Student: What are we starting from, and how does it sit?

Tutor: The target is an M67 family metallopeptidase from Chloroflexota, possibly a single domain of it, and the binder is a 65-residue minibinder.

Target sequence: MILTREHVREIERHVALHAPLEACGLLAGKNNRVEHVLFVRNQAESPVRFVMDPVEQLRAFDWMDAQRLDLLGIFHSHPAGPETVSPTDIAEAAYPVVHVVCSQTGGVWKLRGFWIENDEAVEIVLRVVE

Starting design: MKTKIVQFVYNKKTGKVEAIVYYRDDDGEINEYDASEEETEELLEYFGVKDQIGKKKNFLQLVLR

Co-folded model of the target and the binder:
């Protein structure tokens, strides 16, 4: 999956704004290239779990359909770790797309991408351009 | 088919799984309803999660597209 440095900054700003609570959103685009970062409220209001707000999700999907964009990934944050997908993330995985975890270590945010399938996660390369 | 969001919740008092369905109505507004027992069972079968909710987890949100 391909993102720009500006997309990474948008994600990092959003997740930092909501720390210590988990934040989340959707990654929309075409041809495995992210064009838009869509922010979704975390209905769980939790530092260790996320549930994307269903109303904001529906509005985002309607907007993507109107723009003829695909869902390429989702993201959520781990402000206090872990730096990888949690057991809860794997068990509650509901999106057949790339899962981006944005974790913080030493005040520095880091993005990692995972494919979650059959109760297993495989790390994939996020390509950041520009 | 229009996108819907389905939330499954295990009701410990009744011992049953309940479903809340979020959808966009004909006016473009987002609404929700509690699914009937029949629709809840159909959704559990569709997603293949009938054996998970109330056992491994008490909540699951899924996207119906």
């Amino acid at each position: 999956m391909i993102l720009t440095r500006e997309h990474v900054r948008e994600i990092e700003r959003h997740v930092a704004l909501h720390a210590p609570l988990e934040a989340c959103g959707l990654l929309a685009g075409k041809n495995n290239r992210v064009e838009h970062v869509l922010f979704v409220r975390n209905q769980a209001e939790s530092p260790v779990r996320f549930v994307m707000d269903p109303v904001e999700q529906l509005r985002a999907f309607d907007w993507m359909d109107a723009q003829r964009l695909d869902l390429l990934g989702i993201f959520h944050s781990h402000p206090a770790g872990p730096e990888t997908v949690s057991p809860t993330d794997i068990a509650e995985a509901a999106y057949p797309v790339v899962h981006v975890v944005c974790s913080q270590t030493g005040g520095v945010w880091k993005l990692r991408g995972f494919w979650i399938e059959n109760d297993e996660a495989v790390e994939i390369v996020l390509r950041v351009v520009e | 088919m229009k996108t819907k969001i389905v939330q499954f919740v295990y009701n410990k008092k009744t011992g049953k799984v309940e479903a809340i369905v979020y959808y966009r109505d004909d006016d473009g507004e987002i609404n929700e309803y509690d699914a009937s027992e029949e629709e809840t069972e159909e959704l559990l079968e569709y997603f293949g999660v009938k054996d998970q909710i109330g056992k491994k987890k008490n909540f699951l949100q899924l996207v119906l597209r």

All structures and outcomes here come from computational prediction, not measurement. The binder's I5, Y22 and I30 rest against a target helix bearing P54, V55 and L58. Its fourth strand, F59 to V63, runs past the target's V51, M52, E92, A94 and Y95. The binder's R24 and R65 form salt bridges with the target's D62 and D65. Each round edits the best binder so far, the parent.

Student: What does V63T do in the first round?

Tutor: It is predicted to strengthen binding. The binder's valine lies against the target's F61 and Y95. Threonine, similar in shape, keeps both contacts and adds a hydrogen bond to Y95. Its hydroxyl probably explains the gain, though contacts elsewhere shift too. This design becomes the parent.

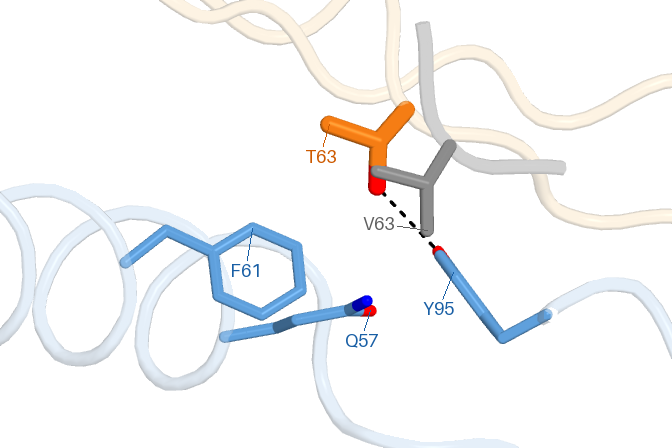
V63T is shown by the target's Q57, F61 and Y95, with the old side chain gray, the new one orange and target residues blue. In every panel, a dashed line is a polar contact in that particular model; a bond that most other predictions lack is treated as absent in the text.

Student: What about K4L+Q7K+K56R+K57Y?

Tutor: That is a far poorer predicted binder. The binder's K7 still hydrogen-bonds to the target's Q43 but leaves P54, and the new T63 hydrogen bond disappears. The other edited positions largely keep their contacts. No single edit can be blamed, and the parent stays.

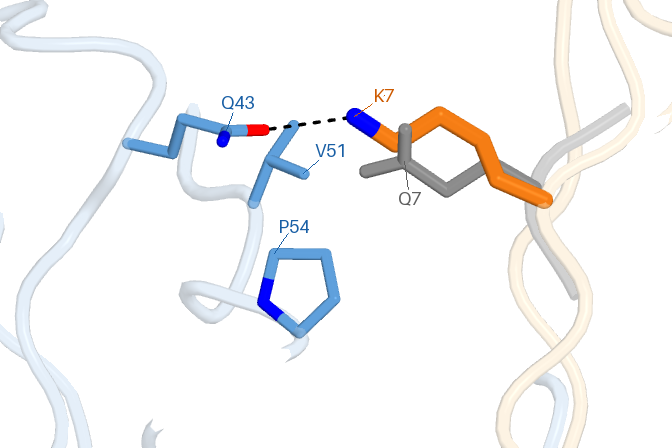
Q7K is shown with the target's Q43, V51 and P54.

Student: And Y22I alone?

Tutor: Predicted binding is essentially unchanged, so the edit is not kept. Isoleucine touches the target's P54 and V55 just as tyrosine does, suggesting that this spot needs a nonpolar surface more than an aromatic ring.

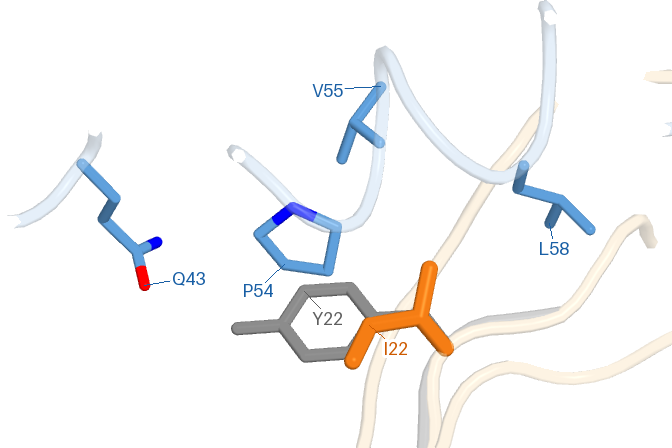
Y22I is shown beside the target's Q43, P54, V55 and L58.

Student: How does Y33R+S36D+I53M+G54P fare?

Tutor: It is computed to be neutral and is set aside. None of these binder positions touches the target steadily, before or after. The salt bridge to the target's D119 merely passes from the binder's K56 to K57.

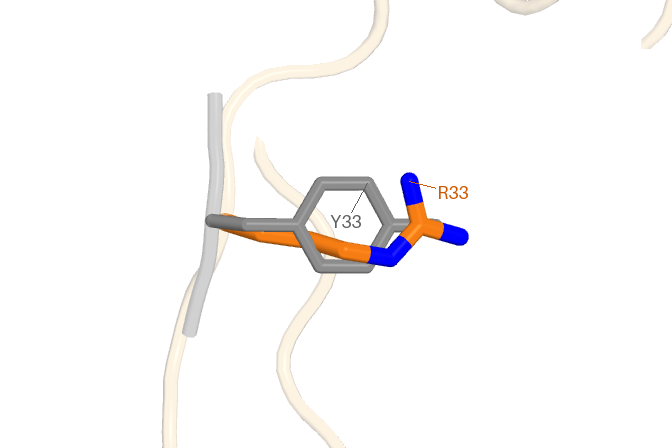
Y33R is shown, with no target residue close enough to draw.

Student: What happens with Q7Y+K56R+F59L+Q61F?

Tutor: The complex is predicted to be strongly destabilized. The binder's Q61 hydrogen-bonds to the target's Q57 and M52 backbone; phenylalanine fills space there but cannot make those bonds. The binder's Y7 reaches that backbone while giving up the target's Q43, and T63 loses its bond to the target's Y95. Extra nonpolar contact may be poor compensation for these polar links, though the edits are not separated.

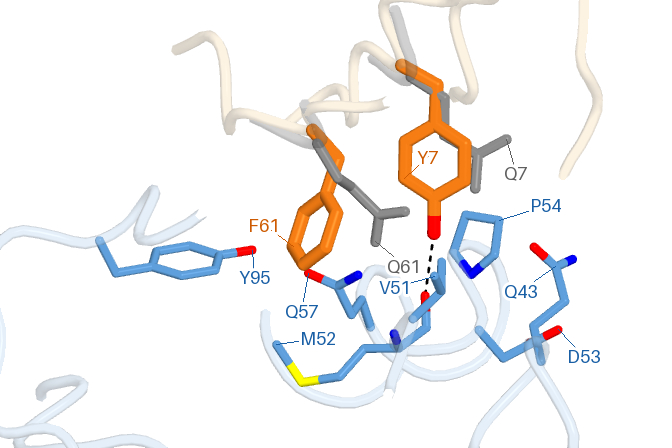
Q7Y and Q61F are shown among the target's Q43, V51, M52, P54, Q57 and Y95.

Student: Does K4R matter?

Tutor: It makes no appreciable difference to predicted binding. Lysine and arginine are both long and positive, and either only grazes the target's L58. The parent keeps lysine.

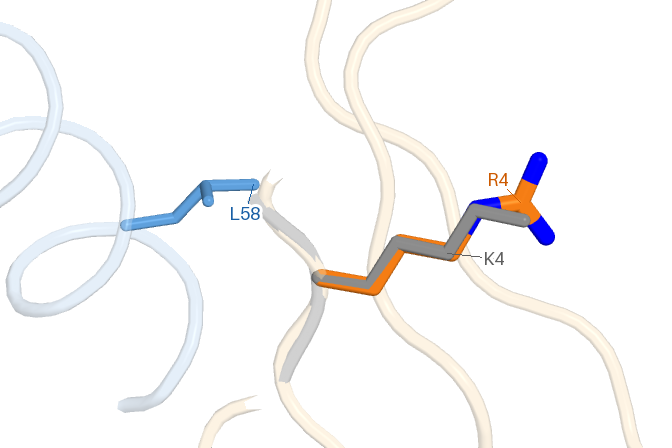
K4R is shown near the target's L58.

Student: What about Q7K+Y22R+L60F+R65Q?

Tutor: It is computed to be highly unfavorable. The variant cannot be placed reliably on the target, so its contacts are unknown. In the parent, the binder's Y22 covers the target's nonpolar P54 and V55, where a charge might fit poorly, and R65 makes a salt bridge that glutamine cannot. Those are only possible reasons.

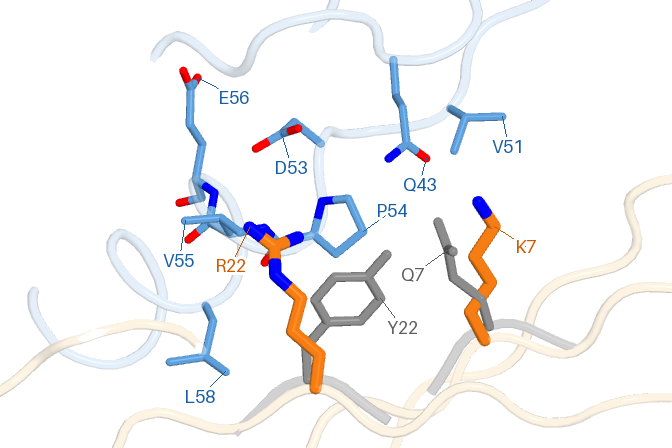
Y22R and Q7K, laid onto the parent's pose, are shown with target residues including Q43, P54, V55 and L58.

Student: And V9P+K12P+E32S+E41D?

Tutor: This is a better predicted binder, and all four edits enter the new parent. None of these positions contacts the target steadily. Elsewhere, the binder's K57 gains a salt bridge to the target's D119, while the binder's Q7 and F59 lose contact with the target's P54 and E92, respectively. Prolines can stiffen a backbone, but the contacts do not really explain the gain.

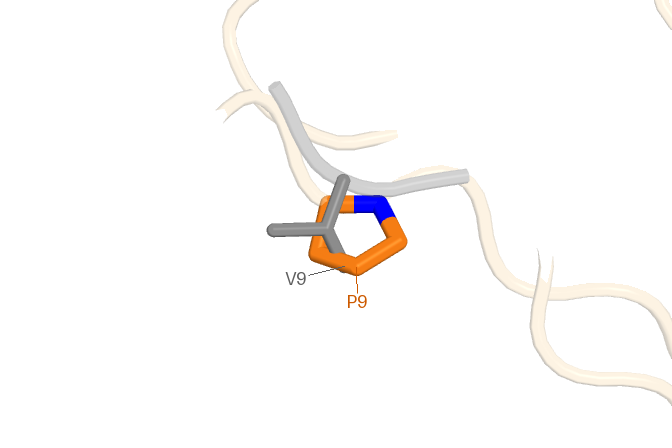
V9P is shown, with no target residue within drawing range.

Student: What does D26E do?

Tutor: Predicted binding stays level, and the parent stands. This binder loop residue keeps its negative charge and has no lasting target contact at either length.

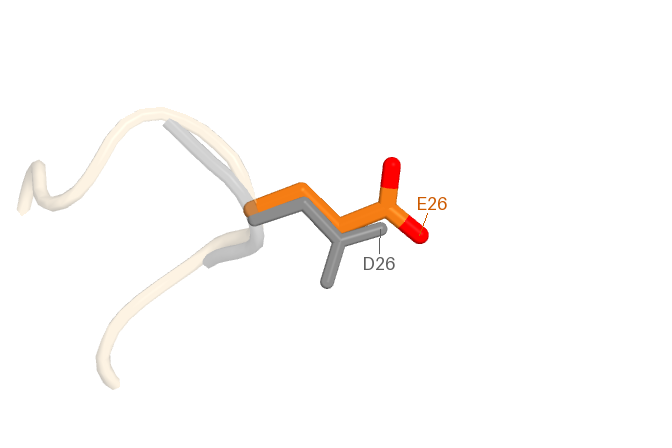
D26E is shown, with no target residue near enough to include.

Student: How about F59H?

Tutor: It is computed to be neither favorable nor unfavorable, and is not adopted. Histidine keeps phenylalanine's contact with the target's V51. Binder positions 58 and 59 gain backbone hydrogen bonds to the target's E92, while K57 loses its salt bridge. A more polar ring seems acceptable here.

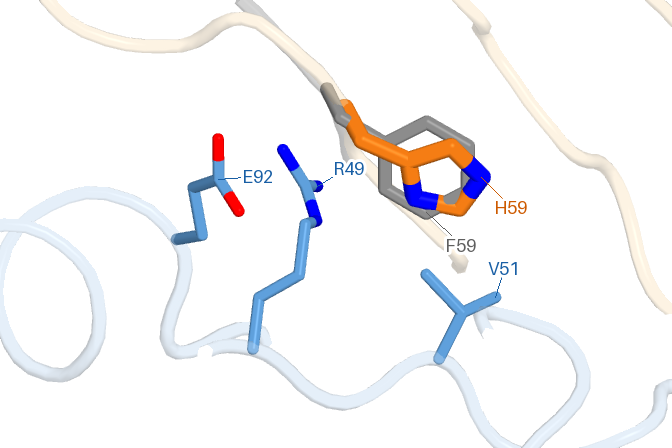
F59H is shown with the target's R49, V51 and E92.

Student: What comes of I30A+K57N+F59D+L62I?

Tutor: It is predicted to weaken binding sharply. The binder's I30 spans the target's V55, L58 and R59, whereas alanine reaches only V55. Isoleucine at binder position 62 scarcely meets the target's A94, which leucine covers. The binder's N57 and D59 both engage the target's R49, but the links to A91 and D119 go. Thinner nonpolar packing is a plausible contributor.

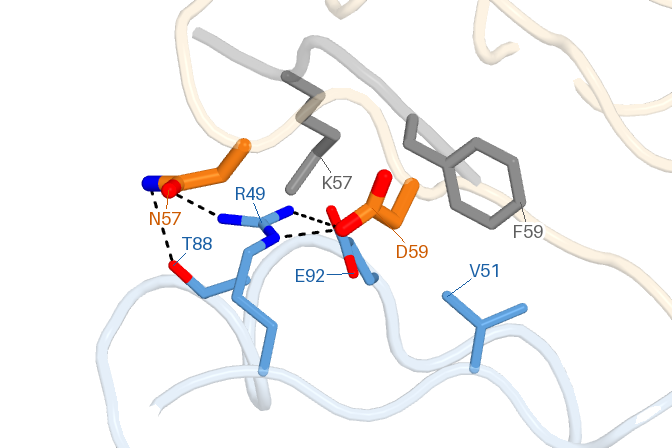
K57N and F59D are shown with the target's R49, V51, T88 and E92, with the old binder laid onto the new pose.

Student: And R24Q+N58D+F59I+L62R?

Tutor: The result is a much poorer predicted binder. At binder position 24, the salt bridge to the target's D62 becomes a hydrogen bond. The binder's D58 pairs with the target's R49 but also sits near the like-charged E92, and the binder's L60 loses contact with E92. A weaker charge match may contribute, though four edits share the outcome.

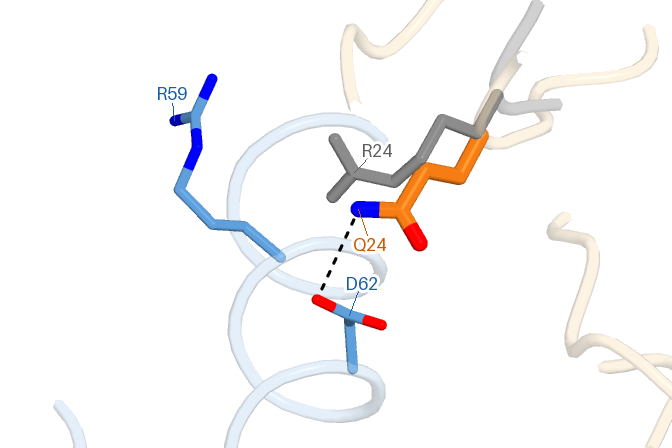
R24Q is shown with the target's R59 and D62.

Student: What about R24N+F59Y+Q61N+R65Y?

Tutor: That combination is predicted to destabilize the complex greatly. The binder's N61 preserves glutamine's hydrogen bonds, and Y59 still touches the target's V51. However, the salt bridges to the target's D62 and D65 vanish with the two arginines, and the binder's K57 loses its bridge too. Losing them together may be the cost.

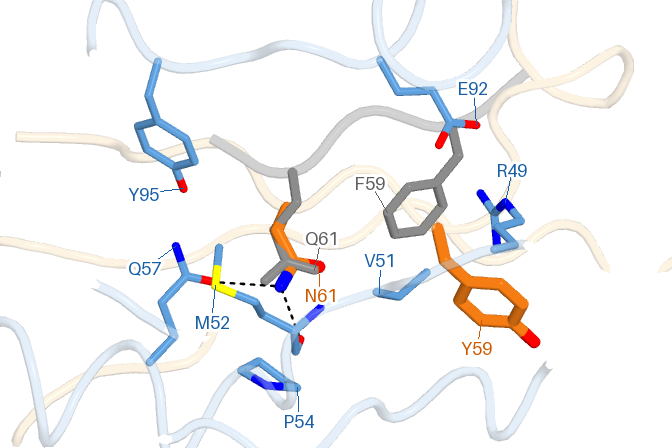
Q61N and F59Y are shown with target residues including V51, M52, Q57, E92 and Y95.

Student: What does K57A do by itself?

Tutor: Predicted binding holds steady, and the parent is retained. Alanine gives up the hydrogen bond to the target's A91 backbone and the salt bridge to D119, while the binder's K56 settles against D119. These contacts therefore look dispensable, which argues against crediting that bridge for the earlier gain.

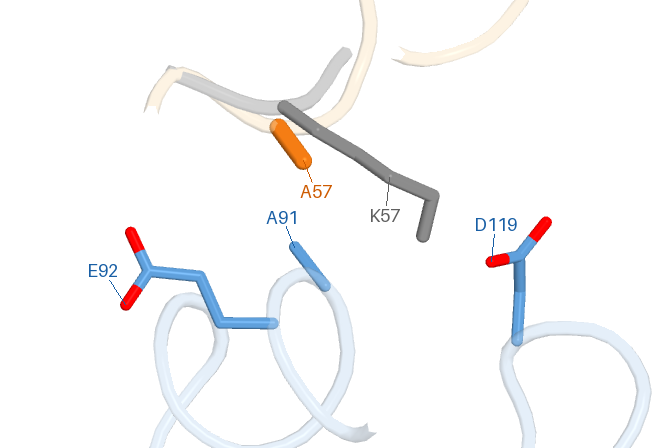
K57A is shown with the target's A91, E92 and D119.

Student: How does Y23W+N58Y+L60G+L62M fare?

Tutor: It is computed to be very unfavorable. Glycine removes the binder's L60 side chain and its contact with the target's E92, and may loosen the strand. The binder's M62 still meets the target's A94, while the aromatics at 23 and 58 add no firm contact. L60G is a reasonable suspect, but it is not isolated.

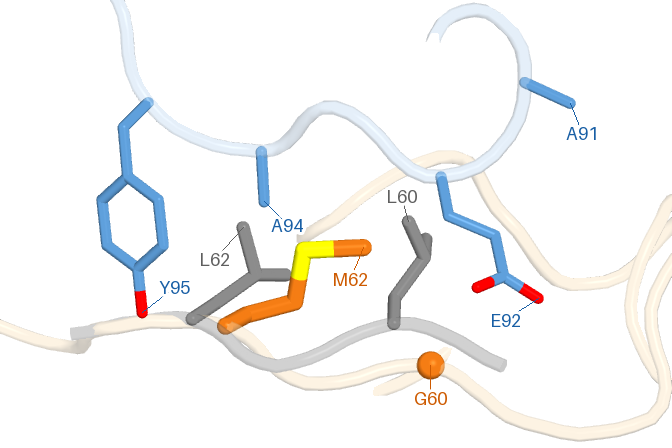
L62M and L60G are shown with the target's A91, E92, A94 and Y95.

Student: And T3Y?

Tutor: It is an equally good predicted binder, more or less, and is not carried forward. Tyrosine trades threonine's contact with the target's L58 for F61 and D65, while the binder's R65 loses its bridge to D65. The gains and losses may cancel.

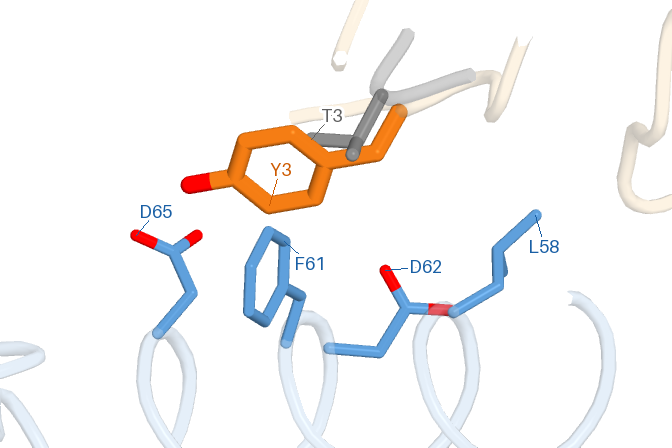
T3Y is shown with the target's L58, F61, D62 and D65.

Student: What happens with R24E+I30V+L60N+T63N?

Tutor: Binding is predicted to weaken greatly. The binder's E24 puts a negative charge beside the target's D62, turning attraction into likely repulsion, and N60 leaves the target's E92. The binder's V30 keeps isoleucine's partners, and N63 still hydrogen-bonds to the target's Y95, though the backbone bond goes. The charge reversal and the lost leucine are plausible causes.

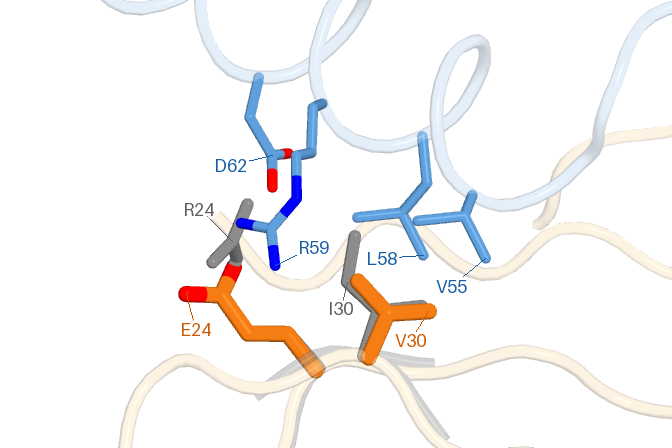
I30V and R24E are shown with the target's V55, L58, R59 and D62.

Student: What about G15K+T40V+D51E+T63R?

Tutor: This one is computed to be unfavorable. Of these binder positions, only 63 touches the target. Arginine keeps the backbone bond to the target's Y95 but loses threonine's other hydrogen bond, and takes over the target's D65 from the binder's R65. That fits a preference for a small polar residue, although the distant edits could matter.

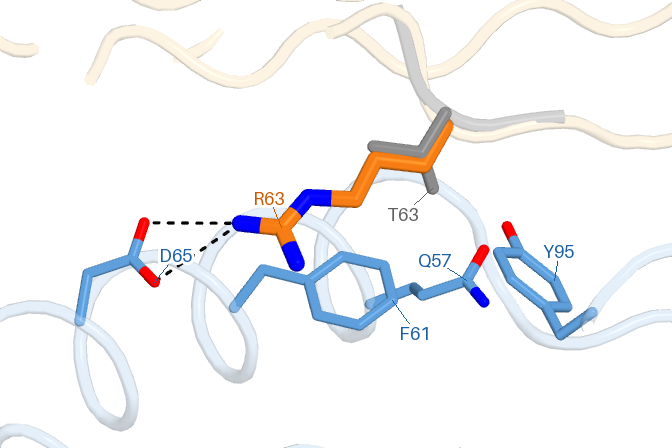
T63R is shown with the target's Q57, F61, D65 and Y95.

Student: And I5L+Y23T+F59D+L62I?

Tutor: It is predicted to destabilize the complex severely. Leucine at binder position 5 keeps the target's P54 and L58 but misses Q57 and F61, and isoleucine at 62 loses the target's A94. The binder's D59 pairs with the target's R49 but lies near the negative E92. Leucine and isoleucine branch differently, so shape may matter here, though no edit is isolated.

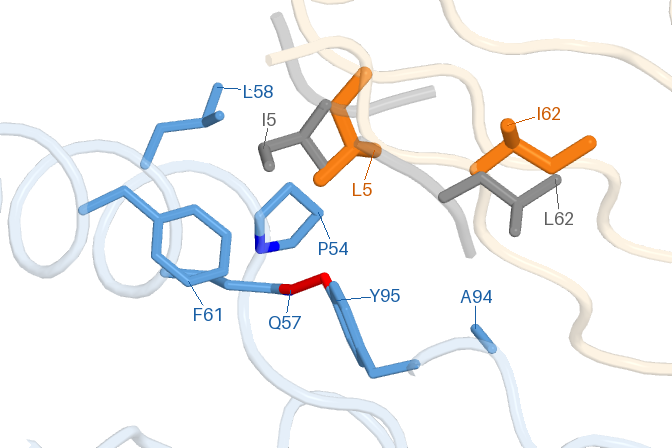
I5L and L62I are shown with the target's P54, Q57, L58, F61, A94 and Y95.

Student: Which design is best overall?

Tutor: The one carrying V63T+V9P+K12P+E32S+E41D. It is a far better predicted binder than the start, with a confidently modelled interface.

Final design: MKTKIVQFPYNPKTGKVEAIVYYRDDDGEINSYDASEEETDELLEYFGVKDQIGKKKNFLQLTLR

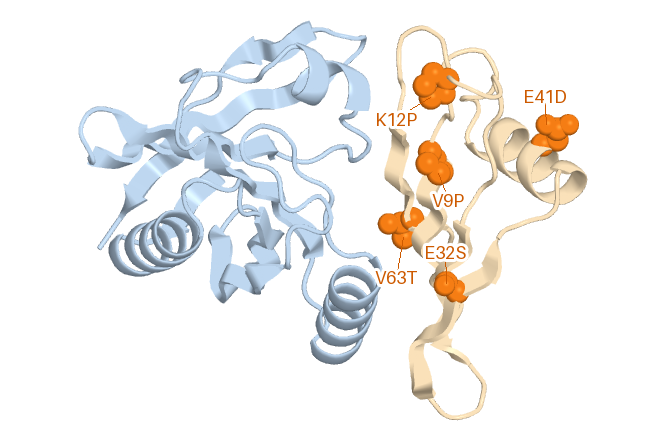
The final complex is shown with the target pale blue, the binder pale orange and side chains that differ from the start as orange spheres.

Student: So what does this target want from a binder?

Tutor: The predictions favor nonpolar cover for the target's P54, V55 and L58, supplied by the binder's I5, I30 and a tyrosine or isoleucine at 22. Along the binder's fourth strand, they favor a ring at 59 against the target's V51, leucines at 60 and 62 against E92 and A94, and an amide at 61 bonding to Q57 and the M52 backbone. Threonine at binder position 63, bonding to the target's Y95, has the clearest single-edit support. The favored design also pairs its Q7 with the target's Q43 and its arginines with D62 and D65, whereas the binder's K57 is replaceable.

The predictions disfavor designs that shrink the nonpolar anchors, strip the polar links, or put acids beside the target's D62 or E92. Those warnings come from combined edits, so they are less certain for any one position.